Substitutions in a nanobody designed against SarZ

The target is the HTH-type transcriptional regulator SarZ from Clostridiaceae.

Target sequence, possibly a single domain of the protein: MEKHDIGKTLFTIHRYFRLFLNYKLKNYELSSAEFLVLLVMIKKDGLSQESINKGLQFDKGFLAKVAKSLENKGYIIRKINQEDRRAYRLFLTDKAKTFIPEIFKILNEWDDTILEGMTKKEMEILNNALDKMLKRVVIKYKKAKEEL

Starting nanobody, numbered sequentially along the chain: QVQLVETGGGLVQTGGSLRLSCKASGRTDDIYSMGWFRQAPGKERDFVAKIWWSGELKTYADSVKGRFTISRDNASNMVYLLMNNLKPEDTAVYYCAASELPFGDGITTAGYDYWGQGTQVTVSS

Backbone model:
């Protein structure tokens, strides 16, 4: 693969992932952005909006809208941060926790589609490469932002 | 900076049990998962188990499923590995690891940012 094709390939795969999510989430009245926020929170609960966004990199105003929408739908609650009364920590509700098995079902369906025919060894190599790429991008973007 | 310190290694006979502990200290706000790897003499570090910070999502290597249990104490930033029905092939240096990645399977060493110095587990016949 030529070096500049990796970015275009990842972009295209991501676009089809968002289309897939929009289709699957229609019956749950959830957006793909709401789904991604929930996905972060099932791994670590009680985060501020800023912390959730480190993994998602949404516009700050857009993230606030998504979080408010999830709250209105009963998927999350906000608790005032005792150390900073202007900041909130976000927690999953029982409704959200009940939805967790469906979240993984949706993700597994996508994975089954795009990984069809791969051996266990190929999947191990792929997962390792993706972890390295993700770590590299997170480090570079975080460092560049701090120096501006 | 996050520091990881393992404790609880030792010598145990086949069929025995041991509990490893790992304490995370420092800036843990960015940690999303913690896990255990092991390295037998002359071999690479192999995945053992992983737990997401929420404590509800766990992954195990096939070789330890049903025998090992990973758990997490939110209050103390401790991660535990309860190892039951130990076998000689479980003999290794066990390393605690932590990841700042909010996504990824985390079953290879590349997905982890911080490592402990390791604790020896020896399973005798």
């Amino acid at each position: 693969m030529e070096k500049h094709d990796i970015g275009k390939t990842l972009f295209t795969i991501h676009r089809y992932f968002r289309l897939f999510l929009n289709y699957k989430l229609k019956n749950y009245e959830l957006s793909s952005a709401e789904f991604l926020v929930l996905l972060v929170m099932i791994k670590k609960d009680g985060l501020s909006q800023e912390s959730i966004n480190k993994g998602l990199q949404f516009d700050k105003g857009f993230l606030a809208k998504v979080a408010k929408s999830l709250e209105n739908k009963g998927y999350i609650i906000r608790k005032i941060n005792q150390e900073d009364r202007r900041a909130y920590r976000l927690f999953l509700t029982d409704k959200a926790k009940t939805f967790i098995p469906e979240i993984f079902k949706i993700l597994n369906e996508w994975d089954d589609t795009i990984l069809e025919g791969m051996t266990k060894k190929e999947m191990e190599i792929l997962n390792n490469a993706l972890d390295k790429m993700l770590k590299r991008v997170v480090i570079k973007y975080k460092k560049a932002k701090e120096e501006l | 900076q996050v520091q990881l310190v393992e404790t609880g290694g030792g010598l145990v006979q086949t069929g025995g049990s041991l509990r490893l502990s790992c304490k995370a200290s420092g800036r843990t706000d960015d940690i999303y998962s913690m896990g255990w790897f092991r390295q037998a003499p002359g071999k690479e570090r192999d995945f053992v188990a992983k737990i997401w910070w929420s404590g509800e999502l766990k992954t195990y290597a096939d070789s330890v499923k049903g025998r090992f249990t990973i758990s997490r104490d939110n209050a103390s930033n401790m991660v535990y590995l309860l190892m039951n029905n130990l076998k000689p092939e479980d003999t290794a240096v066990y390393y605690c690891a932590a990841s700042e990645l909010p996504f990824g399977d985390g079953i290879t060493t590349a997905g982890y940012d911080y490592w402990g110095q390791g604790t020896q587990v020896t399973v005798s016949s």

All structures and binding effects here are computed predictions, not experimental measurements.

The first candidate is Ser54Trp in CDR2, and it scores far below the starting design. Ser54 lies against target Lys43, shares a backbone hydrogen bond with it, and also hydrogen bonds to the backbone of target Ile42. With tryptophan, the nanobody cannot be placed reliably. A bulky indole probably does not fit where the two backbones approach so closely.

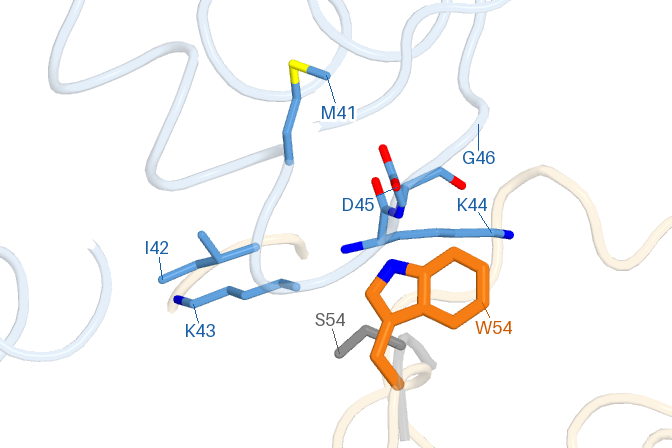
Ser54Trp beside target Ile42, Lys43 and Lys44, with the old side chain in gray, the new one in orange and target residues in blue. Dashes in these pictures mark polar contacts in a single prediction; the text counts only contacts that most of the models share.

Asp113Val, in CDR3, ranks about level with the start and is not kept. Aspartate forms a salt bridge with target Lys135, whereas valine finds no lasting partner. Meanwhile, nanobody Glu100 pairs with target Lys142, so one charge interaction may be making up for the other.

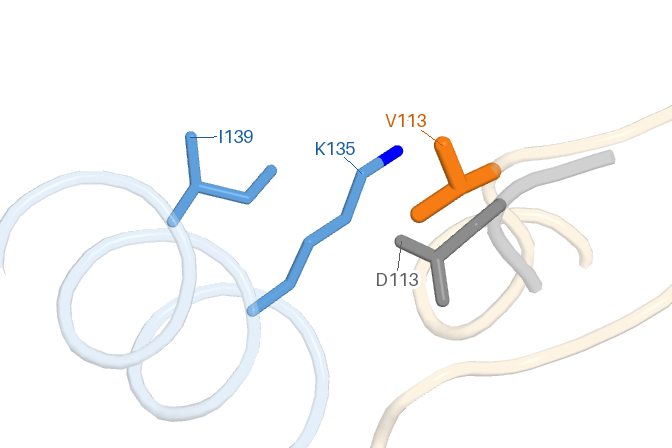
Asp113Val with target Lys135 and Ile139.

Leu101Tyr, also in CDR3, is predicted to leave binding about the same. Leucine rests on target Leu134 and Lys135, while tyrosine lies over Lys135 and Val138. The ring seems to trade one hydrophobic contact for another a turn along the helix. The start remains the best design so far.

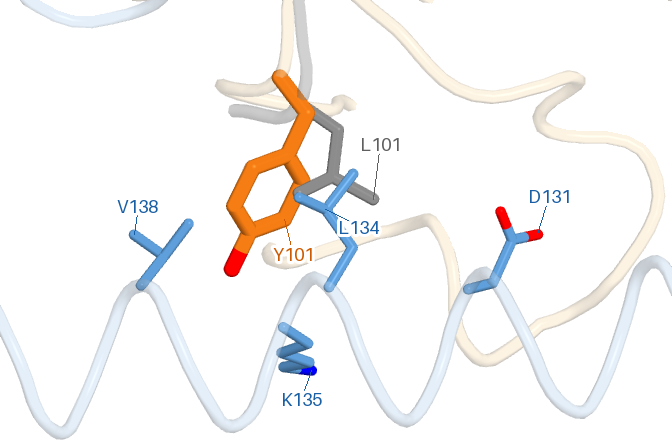
Leu101Tyr near target Leu134, Lys135 and Val138.

Tyr32Arg/Asp105Trp scores on a par with the start and is set aside. In CDR1, Tyr32 covers target Val40, Lys44 and Leu47. Arginine keeps only Lys44 of these but adds a hydrogen bond to the backbone of target Ser51. In CDR3, Trp105 stays against target Asn127, exchanging aspartate's hydrogen bond there for a backbone-mediated one with target Asp131. Target Lys43 gains contact with nanobody Leu57 and loses its hydrogen bond with nanobody Pro102. These gains and losses may cancel.

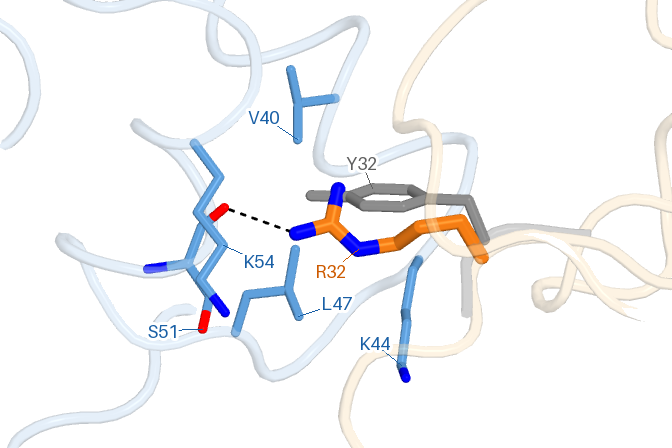
Tyr32Arg among target Val40, Lys44, Leu47 and Ser51.

Asp30Gly/Gly104Asn is expected neither to help nor to hurt, and is not carried forward. Glycine gives up Asp30's salt bridge with target Lys54, and Asn104 only grazes target Asp131 and Leu134. Nanobody Trp53 loses its backbone hydrogen bond with target Lys43, while nanobody Ile107 meets target Asn127. The contacts do not readily explain why the losses cost so little.

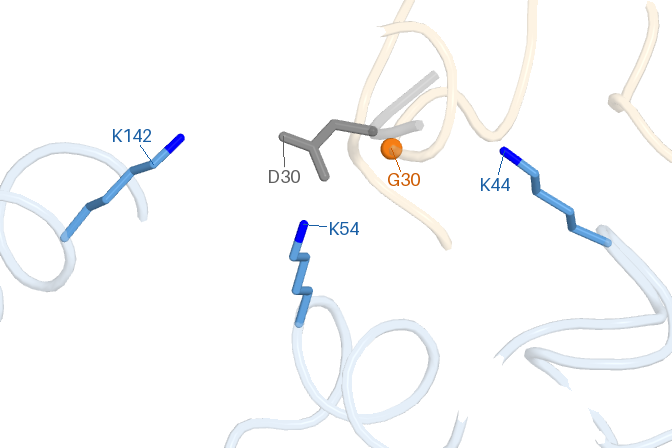
Asp30Gly with target Lys44, Lys54 and Lys142.

Asp29Asn/Ser54Pro is predicted to destabilize the complex severely. In the start, Asp29 makes a backbone hydrogen bond with target Lys44, next to the stretch that Ser54 holds. The candidate has no dependable binding geometry. Proline lacks both serine's hydroxyl and a backbone NH, which makes it a plausible cause, though the two substitutions are not separated.

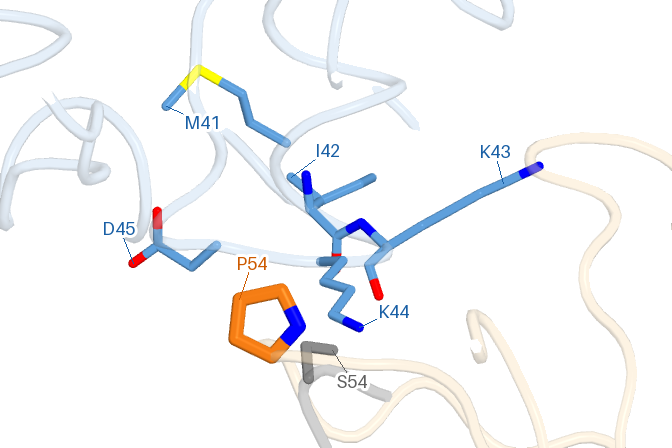
Ser54Pro next to target Ile42, Lys43 and Lys44.

Gly111Leu, in CDR3, is predicted to improve binding. Glycine makes no persistent contact, but leucine reaches target Asp131, and a salt bridge appears between nanobody Glu100 and target Lys142. The added side chain probably fills unused space against the helix and may also make the loop less flexible. This becomes the best design so far.

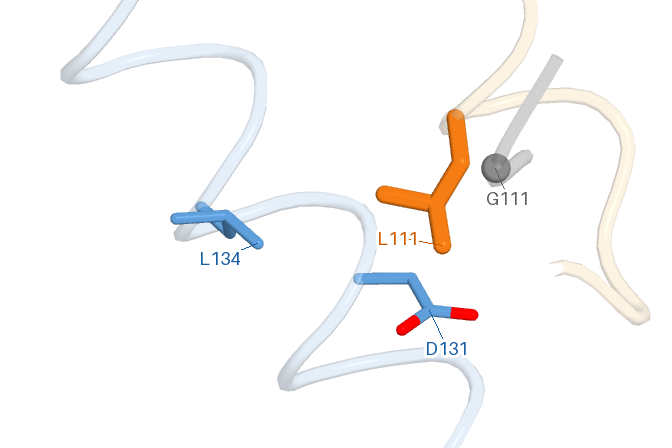
Gly111Leu with target Asp131 and Leu134.

On that background, Leu57Gln in CDR2 ranks worse and is dropped. Both side chains touch target Phe104, but a polar amide is presumably a poorer partner for an aromatic ring than leucine's hydrocarbon. A new hydrogen bond between nanobody Asp30 and target Ser51 apparently does not compensate.

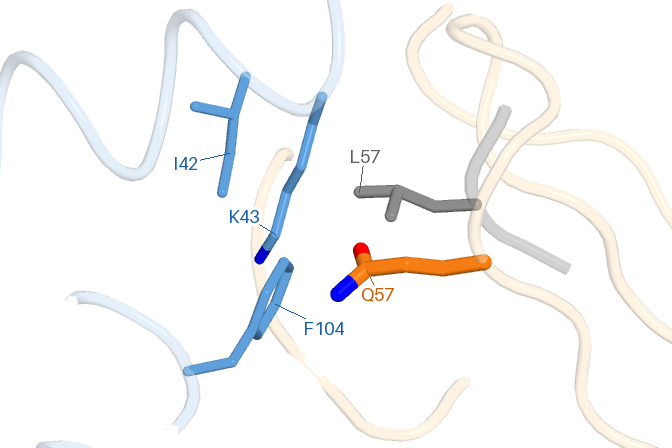
Leu57Gln near target Ile42, Lys43 and Phe104.

Tyr32Ser is expected to hurt, so tyrosine stays. In the best design so far, its ring spans target Val40, Lys44 and Leu47, and it hydrogen bonds to the backbone of target Ser51. Serine merely brushes target Lys43 and Lys44. Nanobody Thr28, Asp30 and Pro102 also lose their polar links to target Lys44, Lys54 and Lys43, respectively, although nanobody Phe103 gains some contact. The ring may therefore help position the loops around it.

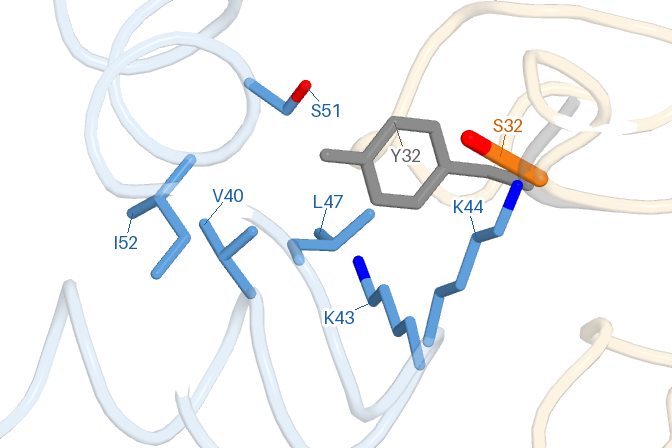
Tyr32Ser among target Val40, Lys43, Lys44, Leu47 and Ser51.

Leu101Tyr returns, now alongside Leu111, and scores above the best design so far. Here Leu101 touches target Leu134 and Val138, and tyrosine keeps both while adding Lys135. That lysine also gains contact with nanobody Leu111 and a backbone hydrogen bond with nanobody Ala110, though nanobody Asp105 ends up near the like charge of target Asp131. Since the same substitution is neutral with Gly111, Leu111 probably sets the loop so that the ring can cover more of the helix. Tyr101 is carried forward.

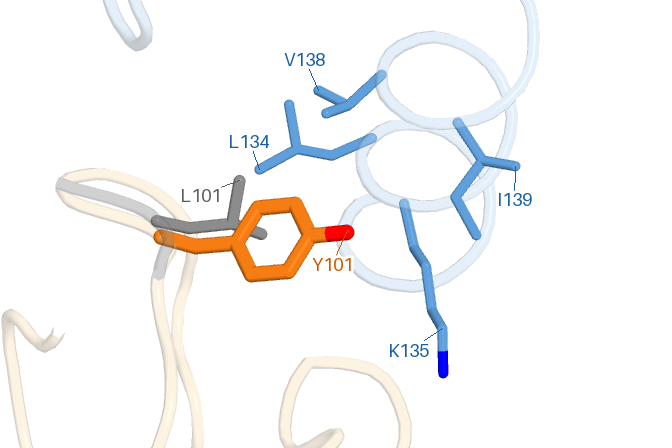
Leu101Tyr with target Leu134, Lys135, Val138 and Ile139.

Asp29Gln/Ser54Asp ranks far worse than this updated design. No trustworthy arrangement emerges for the complex, so the hydrogen bonds that these positions make along target Ile42 to Lys44 cannot be followed. Aspartate cannot donate a hydrogen bond as serine's hydroxyl does, and its charge may sit poorly near backbone carbonyls. Gln29 could contribute too.

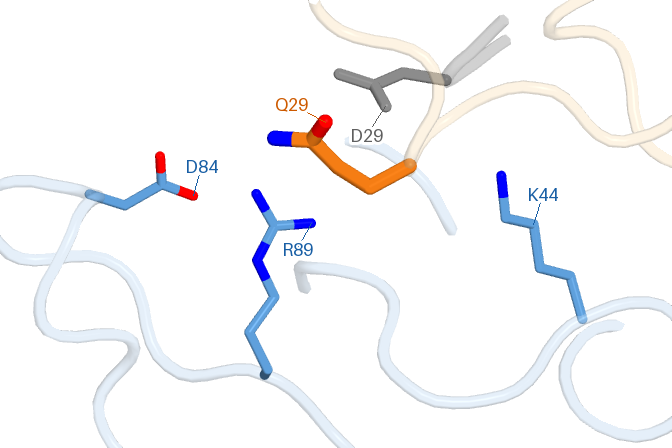
Asp29Gln with target Lys44, Asp84 and Arg89.

Phe103Leu/Gly104Glu is predicted to impair binding greatly. Leucine meets the same target residues as phenylalanine, Leu39, Val40 and Leu56, while Glu104, like glycine, hardly reaches the target. Nearby, nanobody Tyr101 loses target Leu134 and Lys135, and nanobody Asp105 leaves target Asn127. New salt bridges to target Lys43 and Lys142 do not rescue the candidate. Leucine may underfill the hydrophobic patch, or replacing glycine may distort CDR3, and the pair cannot tell us which.

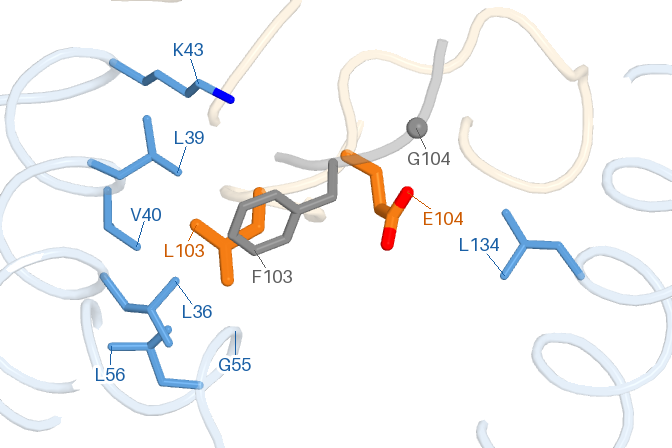
Phe103Leu/Gly104Glu among target Leu39, Val40, Leu56 and Leu134.

Leu57Met/Asp105Ser is predicted to stabilize the complex and becomes the best design so far. Methionine retains target Phe104 and also reaches target Lys43. Serine preserves the contact with target Asn127 and the backbone hydrogen bond with target Asp131, and it replaces a close approach of negative charges with a further hydrogen bond to Asp131. Relief of that repulsion is an appealing explanation, but neither substitution is tested alone.

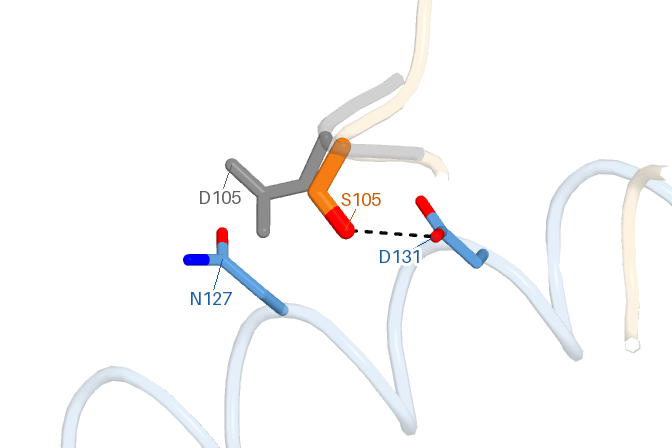
Asp105Ser beside target Asn127 and Asp131.

With Pro102Val, the ranking hardly moves, and proline is retained. Valine keeps the backbone hydrogen bond with target Lys43 and the contact with Gly55, and adds packing against target Val40 and Lys43. Nanobody Thr108, however, loses its hydrogen bond to target Asn128, which may offset the gain.

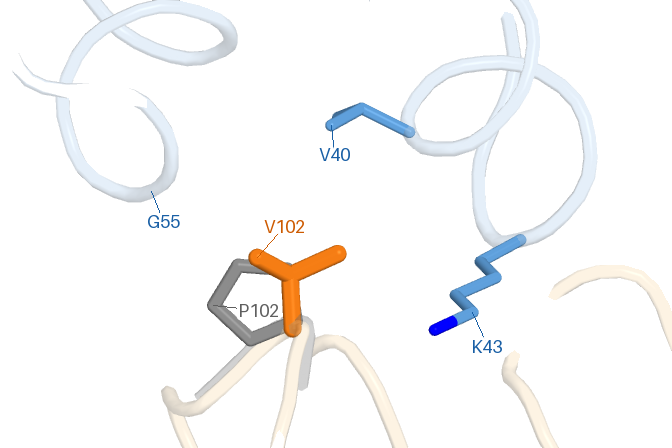
Pro102Val with target Val40, Lys43 and Gly55.

Met57Ile scores about the same as the best design so far, which keeps methionine. Isoleucine holds on to target Phe104 but not Lys43. Taken with the glutamine result, this suggests that a hydrophobic partner for Phe104 matters more than the extra reach to the lysine.

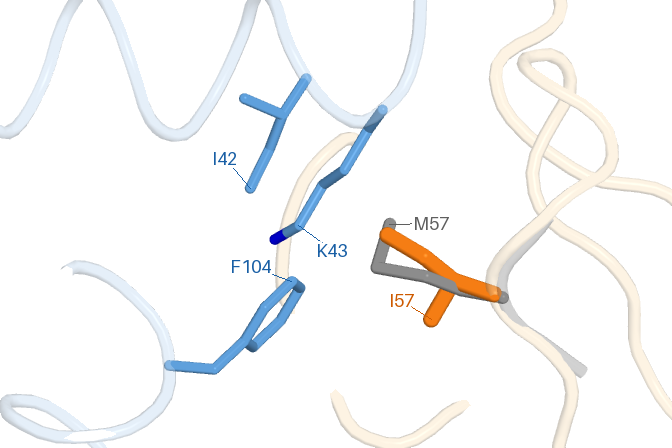
Met57Ile near target Ile42, Lys43 and Phe104.

Asp30Gln/Ser54Pro scores below the best design so far. Gln30 swaps the salt bridge with target Lys54 for a hydrogen bond to target Ser51. Unlike in the earlier proline candidate, Pro54 has a defined place against target Lys43, but serine's hydrogen bonds to the Ile42 and Lys43 backbone are gone. That loss is a likely cause, although the missing salt bridge may share the blame.

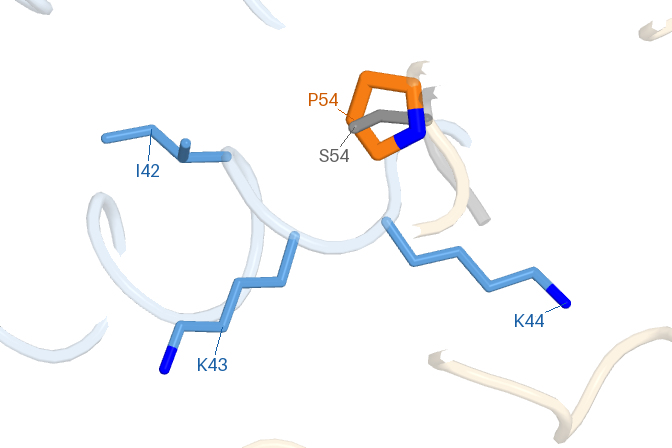
Ser54Pro with target Ile42, Lys43 and Lys44.

Leu111His is expected to hurt binding and is not kept. Leucine by now lies across target Asp131, Leu134 and Lys135, while histidine only skims Asp131. Nanobody Gly106 and Ala110 lose their backbone hydrogen bonds with this helix, and nanobody Thr108 switches its hydrogen bond from target Asn128 to Asp131. The flat, more polar ring seems less able to seat CDR3.

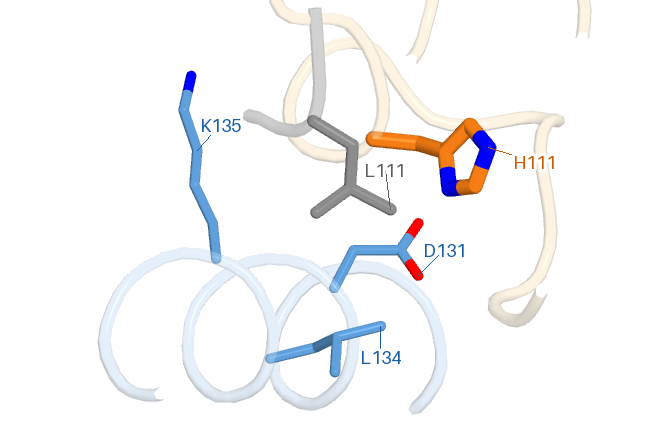
Leu111His beside target Asp131, Leu134 and Lys135.

Tyr32Asp ranks far worse than the best design so far. Aspartate gains a salt bridge with target Lys43 but gives up tyrosine's contacts with target Val40, Lys44, Leu47 and Ser51. Nanobody Trp52 picks up target Ile42 and Phe104, yet target Lys43 loses its backbone bond with nanobody Trp53 and its contact with Met57, and nanobody Tyr101 comes off target Leu134. Even among lysines, a charge pair appears to be a poor replacement for broad packing.

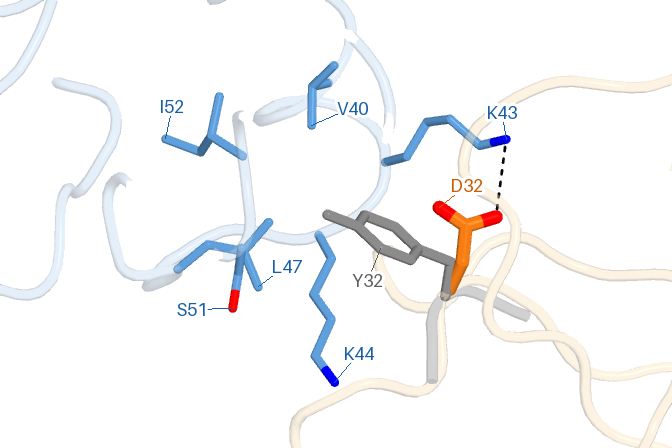
Tyr32Asp among target Val40, Lys43, Lys44, Leu47 and Ser51.

The best design overall is Leu57Met/Leu101Tyr/Asp105Ser/Gly111Leu. It ranks far better than the start, and its interface is predicted with confidence.

Final sequence: QVQLVETGGGLVQTGGSLRLSCKASGRTDDIYSMGWFRQAPGKERDFVAKIWWSGEMKTYADSVKGRFTISRDNASNMVYLLMNNLKPEDTAVYYCAASEYPFGSGITTALYDYWGQGTQVTVSS

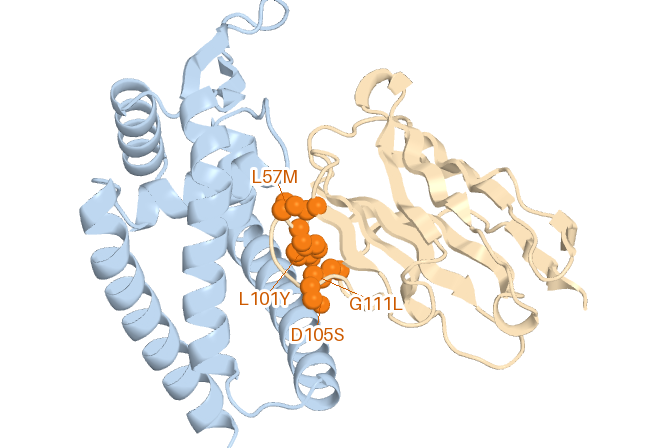
The whole final complex, with SarZ in pale blue, the nanobody in pale orange and the side chains that differ from the start as orange spheres.

The predictions favor a binder that holds two areas of SarZ. Around target Ile42 to Lys44, CDR1 and CDR2 rely on backbone hydrogen bonds, with a small hydrogen bond donor, serine, preferred at nanobody position 54. Position 32 favors a side chain long enough to lie along target Lys44 and reach Ser51: tyrosine does this, and arginine is tolerated in a paired substitution. Position 57 suits a hydrophobic residue such as methionine or isoleucine against target Phe104. Nanobody Phe103, on target Leu39, Val40 and Leu56, is best kept together with Gly104.

Along the target helix from Asn127 to Val138, the predictions favor leucine at nanobody position 111 and, with that in place, tyrosine at 101. A small neutral hydrogen bond partner at 105 appears to suit target Asp131, though its benefit is seen only together with Met57. They argue against bulk, charge or proline at 54, short polar residues at 32, glutamine at 57 and histidine at 111, and against giving up close packing for the sake of a new salt bridge.